Antibody variants against a heme-binding protein from Acidimicrobiia

The target is a heme-binding protein from Acidimicrobiia: MNTMNVETLTLEGAKLAADAALSTAEDEGLAVCVAVVNATGNVVLVHRMDNVVEIAFENAIAKALAALTFKRDTGALSDYFQTDKSLGPPMTARHHILAVEGGEPLTTSGGTIVGALGISGAKHAEDVVCSQAAAAAFTAAT

The starting antibody Fv, numbered sequentially along each chain: VH: QVQLVQSGAEVKKPGASVKVSCKAFGYTFKSHMMHWVRQAPGQGLEWVGWIFPKLGVARYAQKFQGRVTMTRDTSISTAYMELSRLRSDDTAVYYCARINLLLRFVFDSWGQGTMVTVSS VL: DIQMTQSPSSVSASVGDRVTIACQASQYNFGPANWYQQRPGKAPQLLIYAASSLQSGVPSRFSGSGSGTDFTLTINSLQPEDFATYYCQQGDLLTATFGGGTKLEIK

Predicted structure:
């Protein structure tokens, strides 16, 4: 076979994930930016809540790309990079990724990663609350 | 401080169902996933699944698909795990556990465990 | 799915000994291993997170190391209260996977 199919999330799936993150942010009284990328790393949507810090836009996208690239939540990836310091700085500089809490792969119930989501604008643990909500909602709907 | 308090021990016959509860304290229950892990006597830890309380959505280990149902009541910060069509090899201690927000995939808070005994 | 292979399955040692427990993940997944201690009749308790970081309140005689797929837990100067079963663990949103456990018996 000289070609293959790539399963990727749709705009509808991206909106479902983002809405779960935003609803969670509202419940927690947070202002965040949510970015969703598809399986090929293209941005599908960005939701920037009012009054979120400006850098959150770029950071949310970079966290989503990190989660997609390494097939890991970016909190675990950050911990792993501190264990093997020869990886983190070169990868961050080369690929414009951000291995900081708030990024999560978007995975089907069958186990296929079809995109990723990034949350930025709140504290690290608060970003994770939102990204876990999004990933859980997405997986449950597939 | 996070605390998880589980319901008491249960003795069941084969074919019955059991429902274990886990009441959460010290954090925003609806916004955090709750995991269930079991341990048969003399055996290791076995992941059963998780529930996300805000949405009521859950994911189960393949072994338990079709026999386990996880639910919750957010008004009383309580998660539930129900296991049906019980067999003697379902005899185990069932734990609820929560992931630390700063340390991904680390279970830093565990319930005290609920012994479920399935015997004829 | 990730499989965690833990060895040895049991070990018997004397107070004051150094014990090393190994854990191997079936796939390279950029995730560190975590370690739990379970005393008889008790729930597991977090010991080491992110491969090498000690949880608050854990004695300094415990240490963790490793990266990639190979991780170790080391107990220096074994104490009587260290009689327990030790589990390594990794996970993602879909699953959490524990090693088979290592029962440490104090002579």
């Amino acid at each position: 076979m000289n070609t293959m199919n790539v399963e990727t999330l749709t705009l509808e799936g991206a909106k479902l994930a983002a809405d779960a993150a935003l609803s969670t942010a509202e419940d927690e009284g947070l202002a965040v930016c949510v970015a969703v990328v598809n399986a090929t790393g293209n941005v599908v949507l960005v939701h920037r809540m009012d009054n979120v810090v400006e850098i959150a836009f770029e950071n949310a996208i970079a966290k989503a790309l990190a989660a997609l690239t390494f097939k890991r939540d970016t909190g675990a990836l950050s911990d792993y990079f501190q264990t093997d310091k020869s990886l983190g700085p070169p990868m961050t500089a080369r690929h414009h990724i951000l291995a900081v809490e708030g990024g999560e792969p978007l995975t089907t119930s069958g186990g296929t990663i079809v995109g990723a989501l990034g949350i930025s604008g709140a504290k690290h643990a608060e970003d994770v609350v939102c990204s876990q909500a999004a990933a859980a909602a997405f997986t449950a709907a597939t | 401080q996070v605390q998880l308090v589980q319901s008491g021990a249960e003795v069941k016959k084969p074919g019955a169902s059991v429902k274990v509860s886990c009441k959460a304290f010290g954090y925003t229950f609806k916004s955090h996933m709750m995991h269930w892990v079991r341990q048969a006597p003399g055996q290791g830890l076995e992941w059963v699944g998780w529930i996300f309380p805000k949405l009521g959505v859950a994911r189960y280990a393949q072994k338990f698909q079709g026999r386990v149902t996880m639910t919750r009541d957010t008004s009383i910060s309580t998660a539930y795990m129900e296991l049906s069509r019980l067999r003697s090899d379902d005899t185990a201690v069932y734990y609820c556990a929560r992931i630390n927000l700063l340390l991904r995939f680390v279970f830093d808070s565990w319930g005290q465990g609920t012994m479920v005994t399935v015997s004829s | 799915d990730i499989q965690m292979t833990q060895s040895p399955s049991s070990v018997s040692a004397s107070v004051g000994d150094r014990v090393t427990i190994a854990c191997q993940a079936s796939q390279y997944n950029f995730g560190p291993a975590n370690w739990y201690q379970q005393r008889p009749g008790k729930a597991p308790q977090l010991l080491i997170y992110a491969a090498s970081s000690l949880q608050s309140g854990v004695p300094s005689r415990f240490s963790g190391s490793g990266s990639g797929t190979d991780f170790t837990l080391t107990i220096n100067s074994l104490q009587p209260e260290d009689f327990a079963t030790y589990y390594c663990q990794q996970g993602d949103l879909l699953t959490a996977t524990f090693g088979g456990g290592t029962k440490l018996e104090i002579k």

None of these antibodies has been made or assayed; structures and outcomes alike are computed.

The first design replaces T with K at heavy-chain position 28, where threonine only grazes target E28. With this replacement, the starting antibody is predicted to be outperformed. The lysine forms a salt bridge with target E28, which probably explains the gain, although heavy-chain K30 loses its bridge to target D27. This design becomes the baseline.

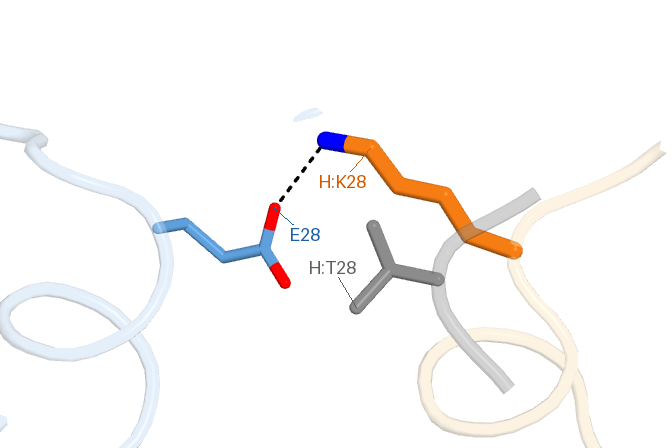
Heavy-chain T (gray) to K (orange) at position 28, with target E28 in blue. Each close-up shows one of several predicted models, with close polar atoms joined by dashes; the text counts only contacts that most of the models share.

Next come heavy-chain F to V at 52 and R to H at 59, with light-chain G to I at 31. F52 rests on target A133 and A136, R59 hydrogen-bonds to the target S109 backbone, and G31 skims target R72 and Y80. Were the baseline to take these on, the expected result would be weaker binding. H59 meets target S109 and T139, and I31 meets target R72, but these contacts apparently cannot offset the lost hydrogen bond and valine's shorter reach.

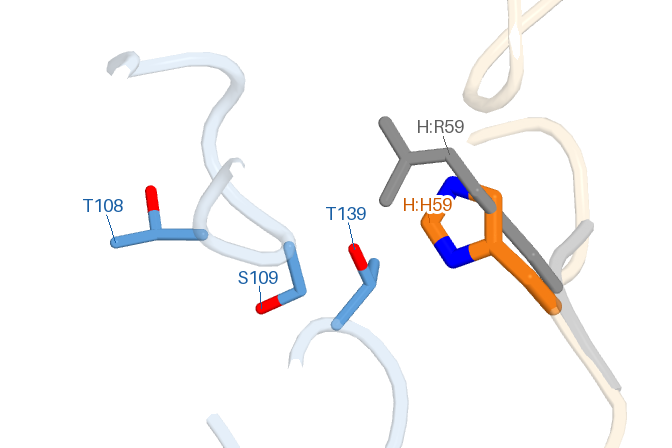
Heavy-chain R to H at 59, with target T108, S109 and T139.

The third design changes heavy-chain F to L at 52, K to R at 54 and L to R at 103. F52 covers target A133 and A136, K54 touches target T24 and pairs with D27, and L103 has no stable partner. In the model, this variant binds far more strongly. L52 keeps target A133, R54 bridges both target D27 and E28, and R103 brushes target D79. Heavy-chain S31 and R104 also gain hydrogen bonds to target Q132. The richer polar network is a plausible cause, though no replacement can be credited alone. All three enter the baseline.

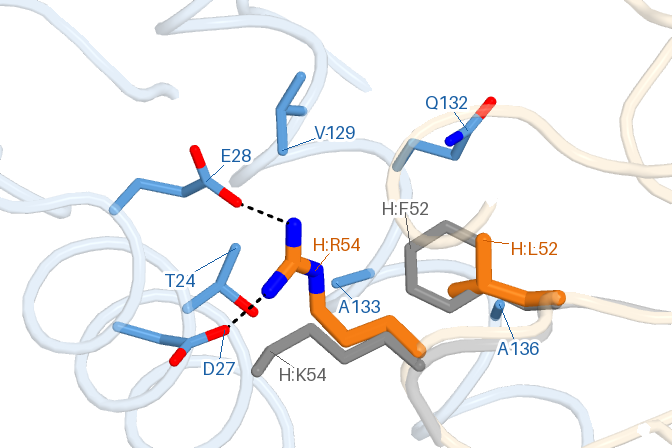
Heavy-chain K to R at 54 and F to L at 52, with target D27, E28, A133 and A136.

Light-chain L to Y at 93 replaces a leucine lying against target A135. This variant is predicted to bind much worse. Tyrosine reaches target P105, T107, I113 and the G111 backbone, but heavy-chain S31 and R104 lose their bonds to target Q132. Accommodating the ring may disturb the wider interface.

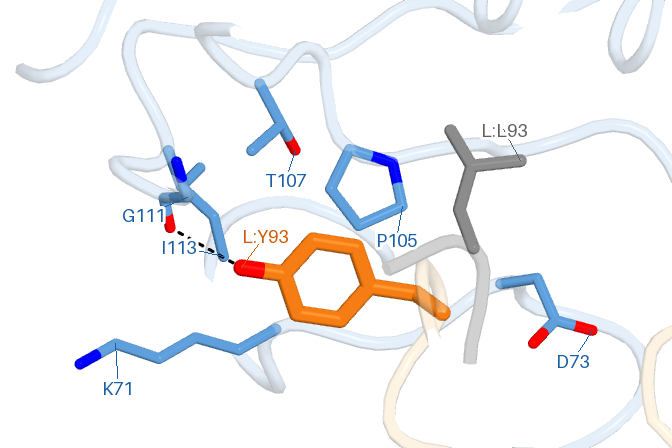
Light-chain L to Y at 93, the old binder overlaid on the new pose, with target P105, T107, G111 and I113.

Heavy-chain L to P at 101 alters a contact with target V128 and V129. Relative to the baseline, it disfavors complex formation in the model. Proline only skims target A125 and V128, and heavy-chain R104 loses its bond to target Q132. Reduced hydrophobic packing and a constrained loop are likely reasons.

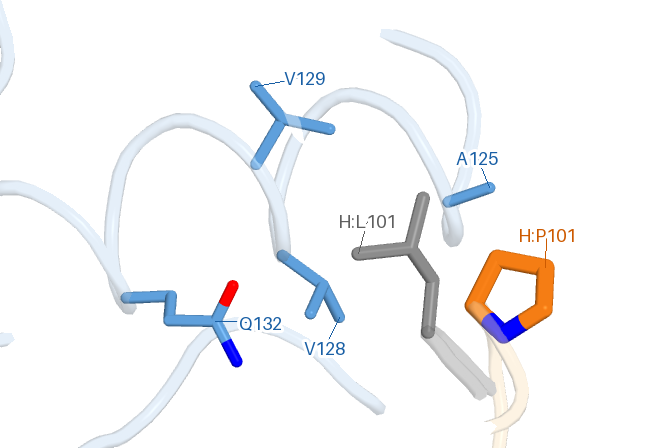
Heavy-chain L to P at 101, with target A125, V128 and V129.

Light-chain Y to E at 28 replaces a tyrosine that packs against and hydrogen-bonds to target Y80. If it goes ahead, the baseline is expected to be roughly matched. Glutamate keeps the packing without the hydrogen bond, suggesting that this bond adds little. The baseline keeps tyrosine.

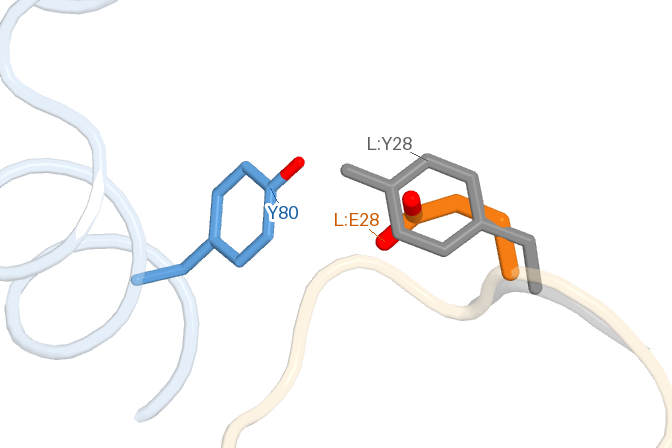
Light-chain Y to E at 28, with target Y80.

The next design combines heavy-chain L to M at 101 and R to K at 104 with light-chain F to Y at 30. L101 touches target V128 and V129, and F30 touches target F70 and Y80. R104 lies against target V128, forms salt bridges with target D73 and E104, and hydrogen-bonds to target Q132. Adopting these would bring a large predicted loss of binding. M101 touches target A125 and V129, and Y30 keeps its partners, but K104 loses the D73 bridge and Q132 bond. Lysine's smaller charged group may be part of the cause.

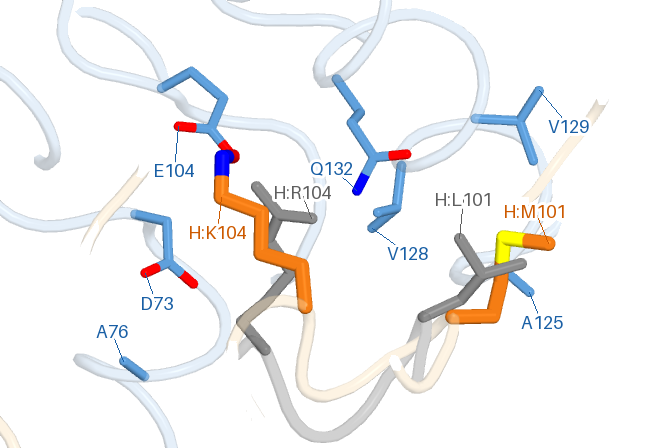
Heavy-chain R to K at 104 and L to M at 101, with target D73, E104, V129 and Q132.

Heavy-chain M to L at 33, L to V at 52 and R to H at 104 follow. M33 touches target Q132, L52 touches target A133, and R104 links target D73, E104 and Q132. The computation suggests much weaker binding. No reliable bound structure emerges, so contacts cannot explain the result.

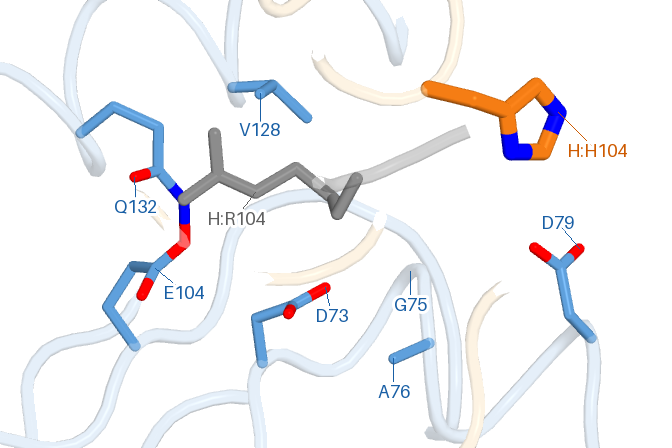
Heavy-chain R to H at 104, with target D73, E104 and Q132.

Heavy-chain W to Y at 50 changes the ring resting on target A136. The variant binds much worse, by prediction. Tyrosine makes no lasting contact, heavy-chain L55 leaves target A137, and the hydrogen bonds to target Q132 disappear. The larger tryptophan probably helps seat the antibody on this helix.

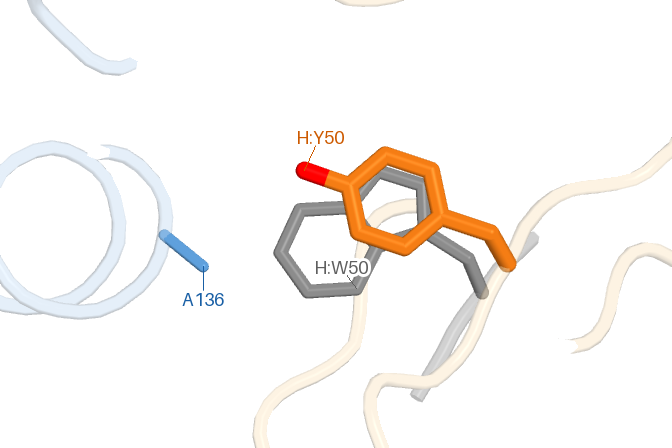
Heavy-chain W to Y at 50, with target A136.

Another design joins heavy-chain K to T at 28 and L to F at 101 with light-chain Q to H at 55. K28 pairs with target E28, L101 covers target V128 and V129, and Q55 has no steady contact. Together the replacements are predicted to disfavor binding. F101 adds contact with target Q132 while heavy-chain R104 loses its bond there, and neither T28 nor H55 engages the target. The missing salt bridge probably contributes, consistent with the first design.

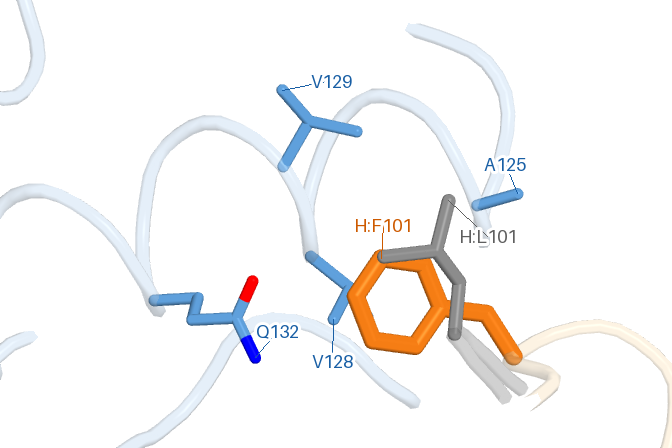
Heavy-chain L to F at 101, with target V128, V129 and Q132.

Heavy-chain R to W at 104 changes only the residue linking target D73, E104 and Q132. If it is made, the baseline is expected to remain the better binder. Tryptophan lies against target D79 and makes none of arginine's polar contacts, suggesting that bulk cannot substitute for charge and hydrogen bonding here.

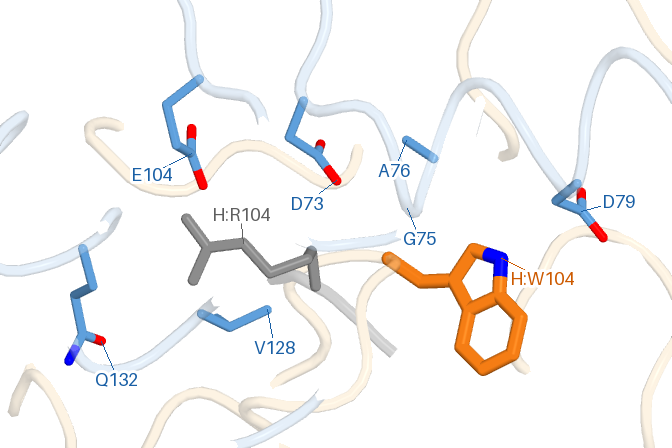
Heavy-chain R to W at 104, with target D73, D79, E104 and Q132.

Light-chain L to F at 93 revisits the contact with target A135. Were the binder to take it on, modelled binding would fall sharply. Phenylalanine keeps that contact, yet the hydrogen bonds to target Q132 vanish, as with tyrosine. This points to the ring itself, rather than tyrosine's hydroxyl, as the difficulty.

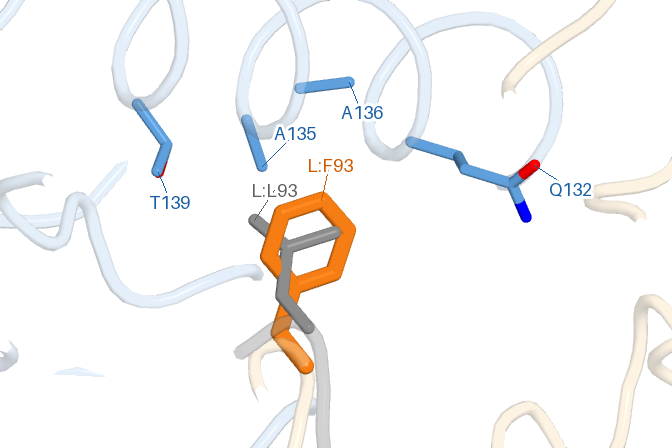
Light-chain L to F at 93, with target Q132, A135 and A136.

Next are heavy-chain L to A at 52, L to I at 55 and R to T at 104. Both leucines touch target A133, L55 also reaches target A137, and R104 holds target D73, E104 and Q132. This variant appears, computationally, to bind far less strongly. Its placement on the target is too uncertain to read contacts or assign a cause.

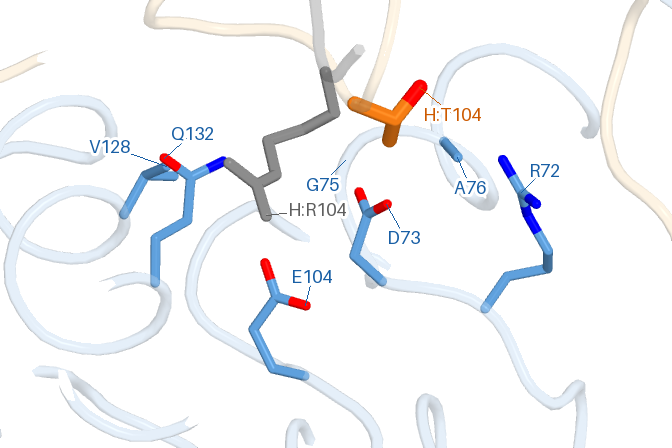
Heavy-chain R to T at 104, with target D73, E104 and Q132.

Light-chain P to L at 32 replaces a proline that just brushes target A76. The variant is predicted to bind better. Leucine settles against target D79, Y80 and T83, and this added packing seems to outweigh a lost backbone hydrogen bond from light-chain G91 to target R72. The replacement joins the baseline.

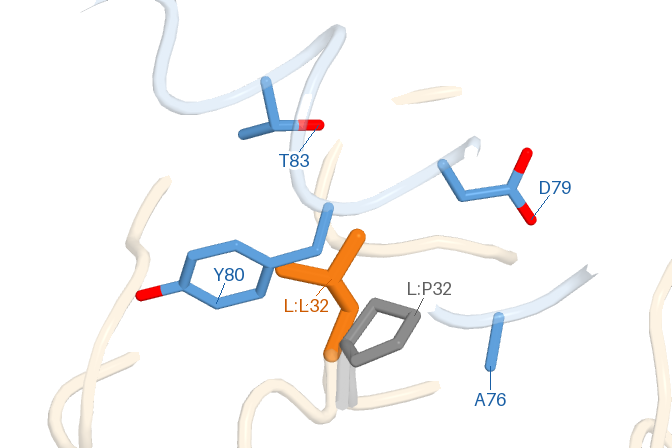
Light-chain P to L at 32, with target A76, D79, Y80 and T83.

Light-chain L to S at 94 alters a contact with target T107 and G111. Relative to the new baseline, it disfavors the modelled complex. Serine hardly reaches target T107, and is probably too small and polar to cover this surface.

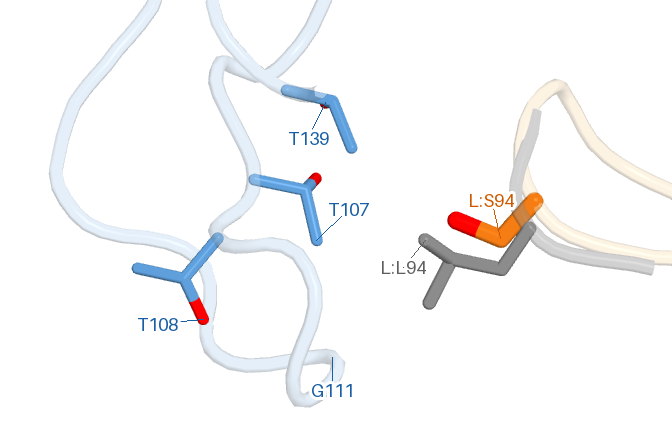
Light-chain L to S at 94, with target T107 and G111.

Heavy-chain H to N at 32 replaces a histidine that grazes target Q132. With it, predicted binding about matches the baseline. Asparagine is equally peripheral, and gains and losses elsewhere appear to cancel. Histidine stays.

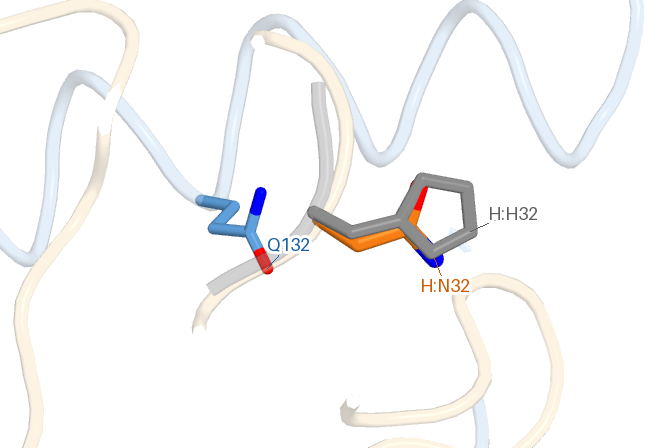
Heavy-chain H to N at 32, with target Q132.

Heavy-chain R to G at 54 and F to Y at 105 come with light-chain L to Y at 93. R54 bridges target D27 and E28, F105 skims target D73, and L93 touches target A135 and A136. Taking these on would cause a predicted loss of binding. Y105 hydrogen-bonds to target D79 and Y93 to the target P105 backbone, while G54 has no steady contact. The lost salt bridges and the ring at 93 may both contribute.

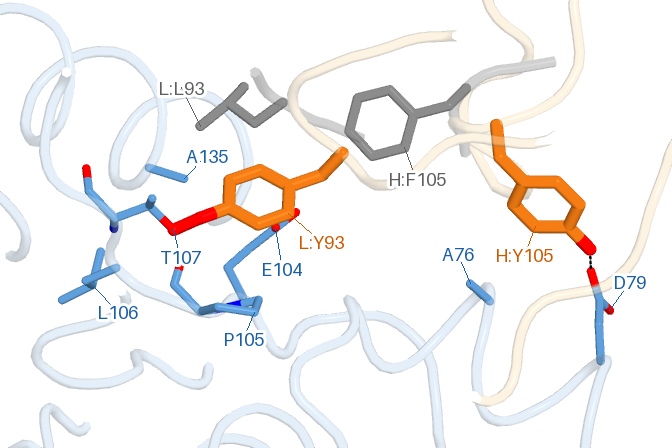
Light-chain L to Y at 93 and heavy-chain F to Y at 105, with target A76, D79, P105 and A135.

The best design overall, predicted to bind far better than the start, carries heavy-chain K28, L52, R54 and R103 and light-chain L32: VH: QVQLVQSGAEVKKPGASVKVSCKAFGYKFKSHMMHWVRQAPGQGLEWVGWILPRLGVARYAQKFQGRVTMTRDTSISTAYMELSRLRSDDTAVYYCARINLLRRFVFDSWGQGTMVTVSS VL: DIQMTQSPSSVSASVGDRVTIACQASQYNFGLANWYQQRPGKAPQLLIYAASSLQSGVPSRFSGSGSGTDFTLTINSLQPEDFATYYCQQGDLLTATFGGGTKLEIK

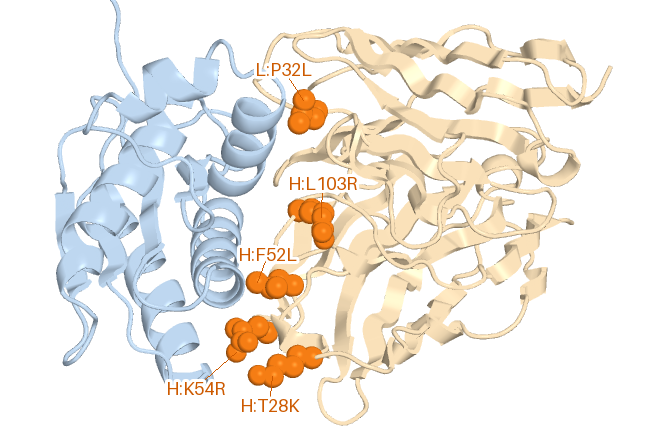
The final complex, target pale blue and binder pale orange, with side chains that differ from the start as orange spheres.

The predictions favor positive side chains facing this target's acidic patches: heavy-chain K28 and R54 near target D27 and E28, and heavy-chain R104 among target D73, E104 and Q132. Along the target helix from A125 to A140, they favor hydrophobic cover from heavy-chain W50 and L101 and light-chain L93. Heavy-chain L52 and L55 also sit there, though they, like R54, are varied only in combination. Leucine suits light-chain 32, beside target Y80, and light-chain 94, beside target T107.

Light-chain 28 and heavy-chain 32 each tolerate the one replacement tried. The predictions argue against aromatic rings at light-chain 93, a smaller ring at heavy-chain 50, proline at heavy-chain 101, serine at light-chain 94 and giving up heavy-chain R104. They also favor preserving the hydrogen bonds to target Q132, whose loss accompanies several of the largest drops.